# Antibody mutations at the surface of a helix-turn-helix regulator

The target was a helix-turn-helix transcriptional regulator from Exiguobacterium.

Target sequence: MNDAFLALIEFRRKKSKLTRREVAQRLEVDTSTYYRKESGKTEFTATEIFRVISLLGMEKDVEQQIFLNKGCVKATEEC

Starting antibody Fv, with heavy and light chains each numbered sequentially: VH: QVQLQQSGPRLVRPSQTLSLTCAISGDSKSISTSWWSWIRQSPSRGLEWLGRTGYRVYWDDDYAVSVKSRITVNPDTSRNQFTLQLNSVTPEDTALYYCARTNRATRASLDYFDYWGQGTLVTVSS VL: QSALTQPASVSGSPGQSITISCTGTSSDIGDYDGVSWYQQHPDKAPKVLLYEVSKRASGVSSRFSGSKSGNTASLTISGLQAEDQADYHCSSLDDFNLIVFGGGTKLTVL

Structure prediction before any mutation:
């Protein structure tokens, strides 16, 4: 998980007024486990990533992140 | 080394807005490369973190619950400084105010404060 | 009132070791590794000693060490020296990603 995406997770969680404890409960992991994942000390599983994206409404952020990682912009049409 | 220089009034009347400025210099980084906090100290409450601002993907801020309705911390990238505004002050806001550079141990973990301003004693009285 | 509880004062003699406690809850010290310790001499700004429970800040003597167990973090100063006489503050991250401080501990070197 790259640094920019982890920063977006934290940002969106805070804007949703959710604590790390509340997200951990939703993901069915210990609070300290979620804290370590959000901080980048350990990796999210693929299932956890999808649940975080759904919980925080990050579908657009993921699409933008994939687009930028490919080095493409809308205006160029090609990579 | 980074140096933080504080400025602002030392006496503020109740119901007014307390405004303080923290200028960043030295081996300085742009304000947009770190997080920046205001912390105050009083005999009755000890150290009290008030809030912070910082840039990663977006400008973000966090405020202590006790002052959340009255506080704003603003970056000023053109002057390489940041400000505290605390509205509707009362005598309970009398304290020694510090600005500090907030360093992140990890992305989501506790920030620690490695550089501090000199402190500004602000008295709120009529 | 402080979110984290510290003893108001501790004392020790030169050369001894002392420990300062900082007690919170699972919503701060217990579940998060974001505990920091600050030293403050009279009329000076605080100076960071430790972060992330036990990591020493740049230039800080190895005489300062940190640990935690459950909801209590501890600062240990070994080989106590006269210049260690100061106020000591702990802080932690909480569930809201906010910072909470202890009430401070005055260390007297006898």

All structures and outcomes were computed predictions, untested by experiment.

## Heavy CDR2 and the neighboring loops

In round 1, heavy D60Y was predicted to impair binding severely. Heavy Asp60 had rested against target Phe11 and formed a salt bridge with Lys14, whereas the mutant could not be placed reliably. Lost charge and added bulk were both possible causes. The starting design remained the reference.

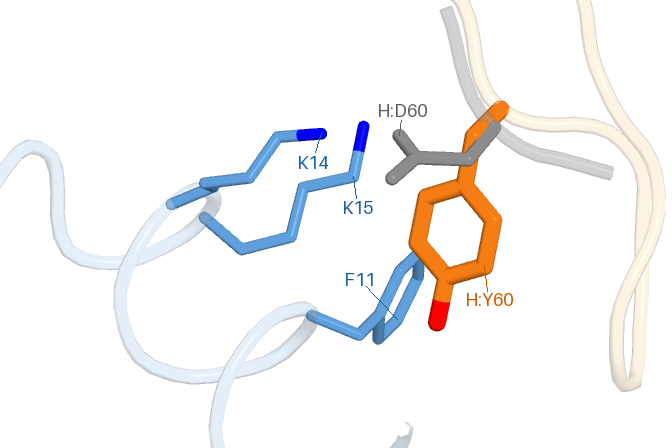
Heavy D60Y overlaid on the earlier pose, with the old side chain gray, the new one orange, and target Phe11, Lys14 and Lys15 blue. In every panel, a dashed line is a polar contact in that particular model; a bond that most other predictions lack is treated as absent in the text.

Round 2 combined light Y32E and D94P, and predicted binding fell sharply. Light Tyr32 had lain against target Arg20, Thr31 and Tyr35, while light Asp94 had made a backbone hydrogen bond to Arg20. No dependable complex emerged. Either removing the aromatic ring or constraining the loop with proline could have been responsible.

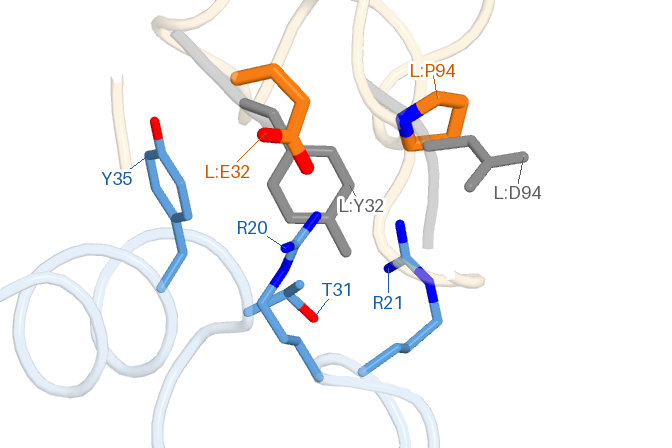
Light Y32E and D94P overlaid on the earlier pose, beside target Arg20, Arg21, Thr31 and Tyr35.

Heavy R56V, in round 3, left predicted binding essentially unchanged. The arginine had paired with target Asp3 and touched Ala7, while valine met Leu8 and Phe11. Hydrophobic contact may have offset the lost salt bridge, but the mutation was not kept.

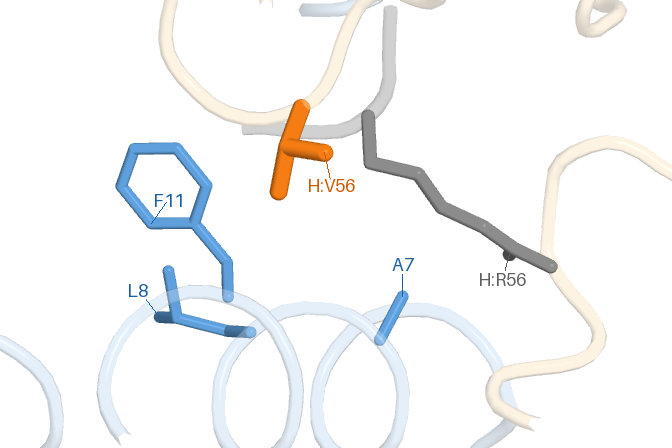
Heavy R56V near target Ala7, Leu8 and Phe11, with the old binder superposed on the new pose.

Round 4, heavy R56K with A108G, made no appreciable difference to predicted binding. Lysine retained the contact with target Ala7 but not the bridge to Asp3, and glycine only grazed target Ser39, where alanine had packed. Neither original contact appeared essential, and the reference stood.

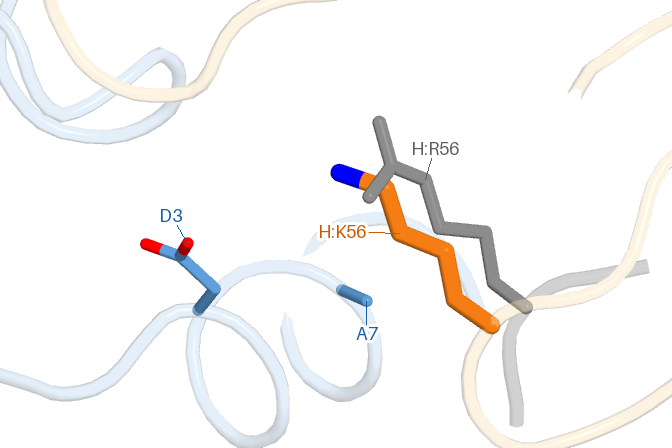
Heavy R56K beside target Asp3 and Ala7.

In round 5, light N97D was predicted to improve binding and gave a new reference. Asparagine had hydrogen-bonded to target Glu10 and Arg20, while the similarly sized aspartate formed salt bridges with Arg13 and Arg20. These plausibly outweighed repulsion from Glu10 and losses elsewhere, including the bridge from heavy Arg107 to target Asp3.

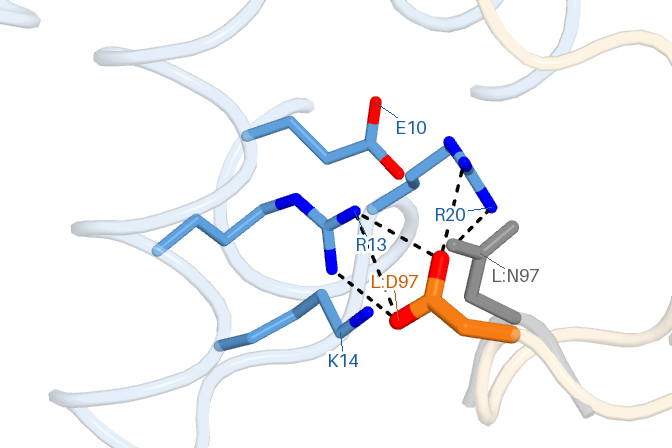
Light N97D among target Glu10, Arg13, Lys14 and Arg20.

Heavy V57L, in round 6, was about neutral for predicted binding and was not retained. Valine had touched target Ala4, Ala7 and Leu8, and leucine touched only Leu8. This nonpolar helical surface seemed to accept either aliphatic side chain.

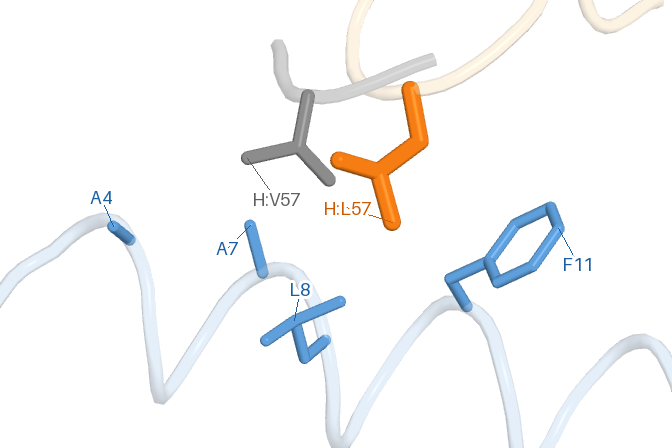
Heavy V57L beside target Ala4, Ala7, Leu8 and Phe11.

## The CDR1 loops

Round 7 introduced light D33M, which was predicted to impair binding greatly. Aspartate had packed against target Tyr35 and paired with Arg36. With methionine, the antibody's placement became uncertain, suggesting that a longer, nonpolar side chain suited this basic patch poorly.

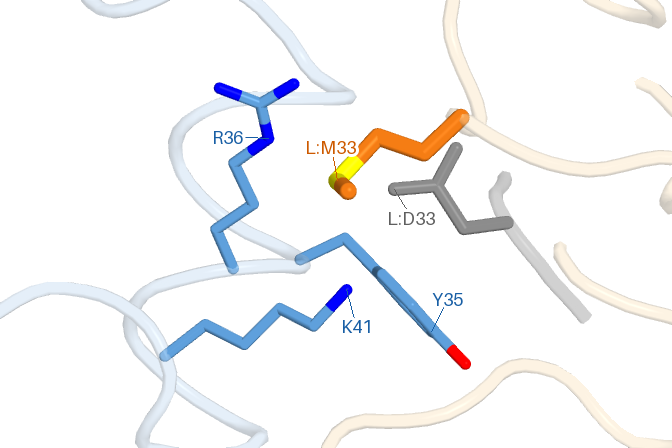
Light D33M near target Tyr35, Arg36 and Lys41.

With heavy K29V in round 8, predicted binding improved, and the mutation was carried forward. Neither residue made a persistent contact with the target, so direct contacts did not explain the gain. Elsewhere, heavy Asp60 met target Phe11 and heavy Arg107 regained its bridge to Asp3, while heavy Arg56 lost one to Glu10. An indirect effect on loop shape was possible.

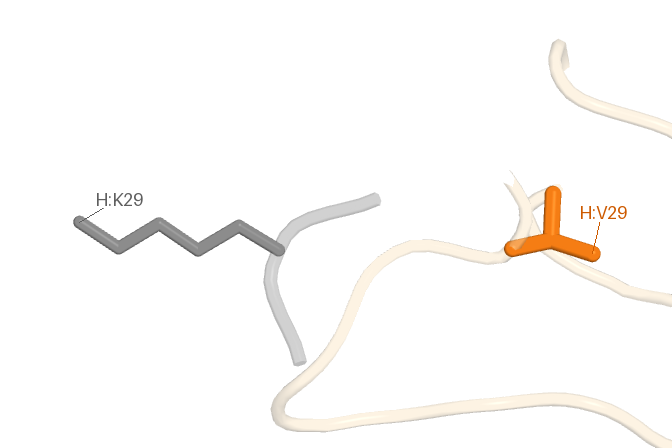
Heavy K29V, with the old binder superposed on the new pose and no target residue near enough to draw.

## The CDR3 loops and their surroundings

Round 9 paired heavy L110D with light G34S, and the pair was predicted to improve binding. Both entered the reference. Heavy Leu110 had lacked a stable contact, and its replacement only brushed target Tyr35, as did both glycine and serine at light position 34. Such faint contacts neither explained the gain nor showed which mutation mattered.

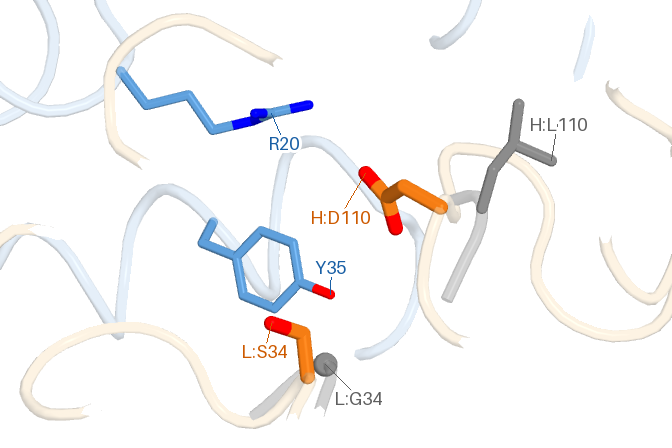
Heavy L110D and light G34S near target Arg20 and Tyr35.

Light L93E and D97N, in round 10, improved predicted binding and were adopted together. Light Leu93 had leaned on target Tyr35, whereas glutamate just reached Arg20. The restored light Asn97 gave up its salt bridges, hydrogen-bonded to target Arg13 and stayed against Lys14. Heavy Asp60 and Arg104 gained bridges to target Lys15 and Glu10, respectively, and heavy Ala108 gained a backbone hydrogen bond to Lys41.

The pair may have kept a negative charge near target Arg20 while easing repulsion at Glu10. That would reconcile this result with round 5, although neither mutation was tested alone in this background.

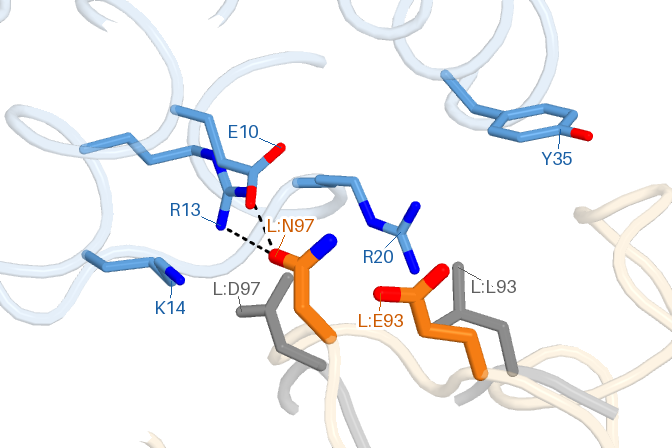
Light L93E and D97N among target Glu10, Arg13, Lys14, Arg20 and Tyr35.

## The target's N-terminal helix and the Tyr35 patch

In round 11, heavy Y58F with light D33G caused a large drop in predicted binding. Phenylalanine preserved the packing against target Leu8 and Phe11. Glycine, however, scarcely met target Tyr35, where aspartate had supplied packing and a backbone hydrogen bond, and heavy Asp110 also lost its packing there. Together with round 7, this cast suspicion on light D33G without isolating it.

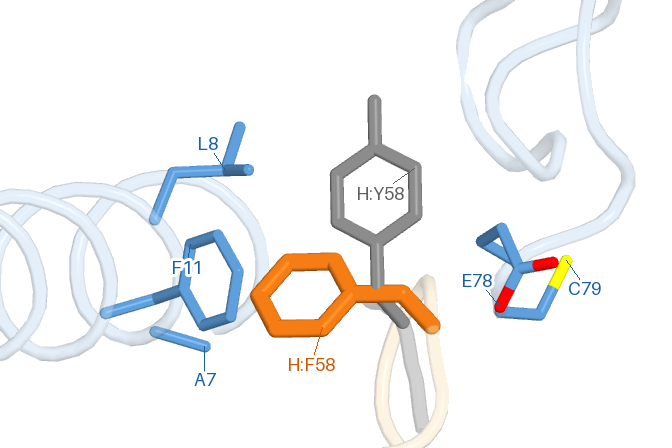
Heavy Y58F near target Ala7, Leu8 and Phe11, with the old binder superposed on the new pose.

Heavy T106V, in round 12, was predicted to impair binding. Threonine had made no lasting target contact, and valine reached Asp3. Meanwhile, heavy Ala108 lost its backbone hydrogen bond to target Lys41, and heavy Asp110 its packing against Tyr35. The new contact may have come at the expense of the rest of the loop.

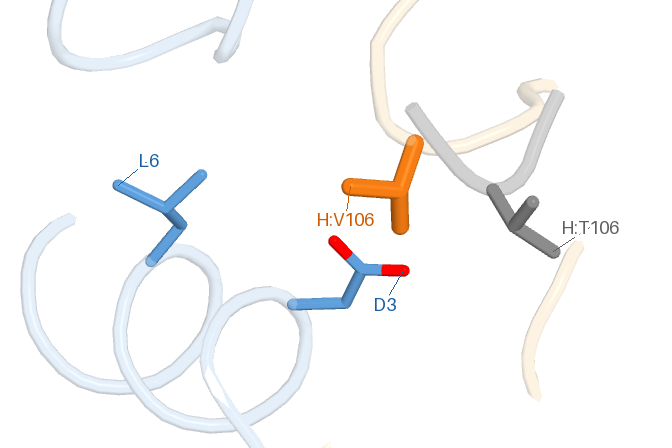
Heavy T106V beside target Asp3 and Leu6.

Round 13 brought heavy R56W and light S27Y, which strongly impaired predicted binding. Tryptophan touched target Ala7 as arginine had, and tyrosine packed against Arg21, which serine had only skimmed. Yet heavy Asp110 and light Asp33 both stopped packing against target Tyr35, and heavy Asp60 lost its bridge to Lys15. One or both bulky rings may have shifted the antibody.

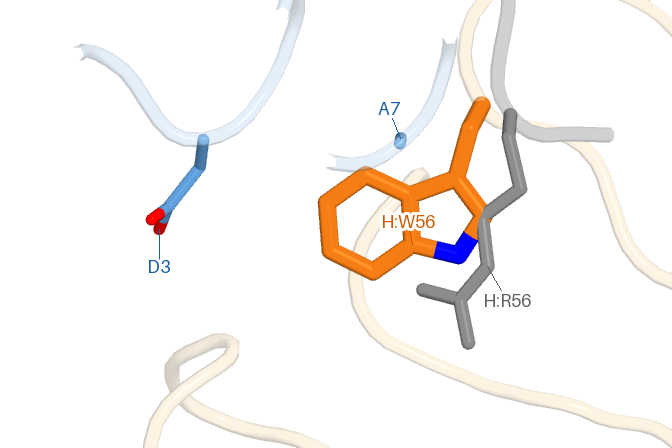
Heavy R56W beside target Asp3 and Ala7.

For light Y32N with N97I, in round 14, the prediction was much weaker binding. Light Tyr32 had spanned target Arg20, Thr31 and Tyr35, but asparagine kept only Tyr35. Isoleucine lost the contacts of light Asn97 with target Arg13 and Lys14, and heavy Asp110 let go of Tyr35. New polar contacts with target Arg20 and Arg21 evidently did not compensate, though the two mutations' effects could not be separated.

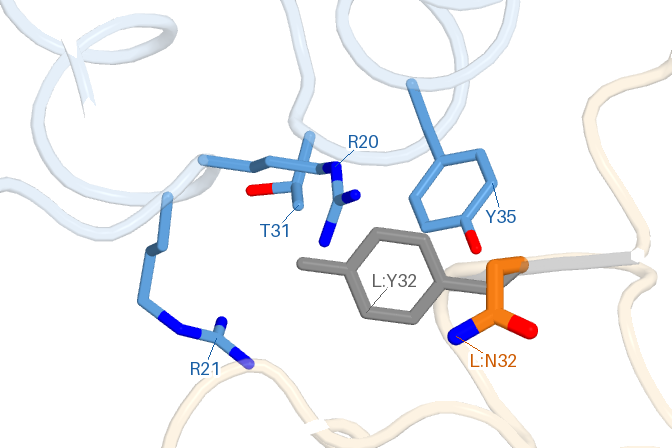
Light Y32N near target Arg20, Arg21, Thr31 and Tyr35.

Heavy D60S, in round 15, left predicted binding about level, and the reference was retained. Serine still touched target Phe11 but lacked the salt bridges to Lys14 and Lys15. The charge therefore seemed dispensable, making tyrosine's bulk the likelier problem in round 1.

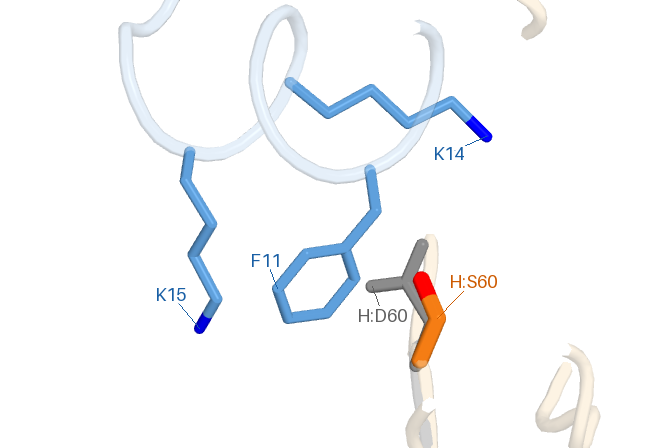
Heavy D60S beside target Phe11, Lys14 and Lys15.

## The whole interface

The best design was the reference from round 10, predicted to bind far better than the start. It carried heavy K29V and L110D and light G34S and L93E, with light position 97 back at asparagine.

Final sequence: VH: QVQLQQSGPRLVRPSQTLSLTCAISGDSVSISTSWWSWIRQSPSRGLEWLGRTGYRVYWDDDYAVSVKSRITVNPDTSRNQFTLQLNSVTPEDTALYYCARTNRATRASDDYFDYWGQGTLVTVSS VL: QSALTQPASVSGSPGQSITISCTGTSSDIGDYDSVSWYQQHPDKAPKVLLYEVSKRASGVSSRFSGSKSGNTASLTISGLQAEDQADYHCSSEDDFNLIVFGGGTKLTVL

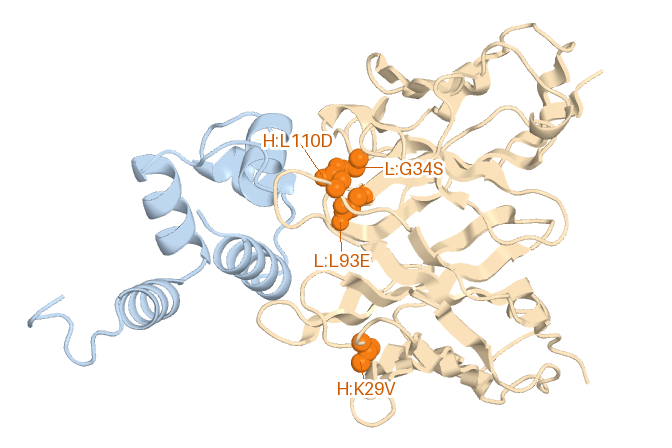
The final complex, with the target pale blue, the antibody pale orange and side chains that differ from the start as orange spheres.

The predictions favored a binder that surrounded target Tyr35 with an aromatic ring at light position 32 and aspartates at light 33 and heavy 110. In the final model, heavy Asp110 hydrogen-bonded to Tyr35 and bridged to Lys41. Acidic light Asp31 and Asp95 complemented target Arg21, while a small polar residue suited light position 97, with asparagine favored in combination with light Glu93.

Along the target's N-terminal helix, heavy Val57 and Tyr58 supplied hydrophobic contact with Ala4, Leu8 and Phe11, while heavy Asp62 and Arg104 paired with Lys14 and Glu10. Heavy position 60 accepted aspartate or serine, and heavy 56 tolerated arginine, lysine or valine. Away from the target, valine was preferred to lysine at heavy 29.

The predictions disfavored a bulky ring at heavy 60, valine at heavy 106, the pair of large aromatics at heavy 56 and light 27, and every variant that replaced light Tyr32 or Asp33. Contacts added elsewhere did not rescue predicted binding in the variants where heavy Asp110 lost its packing against target Tyr35.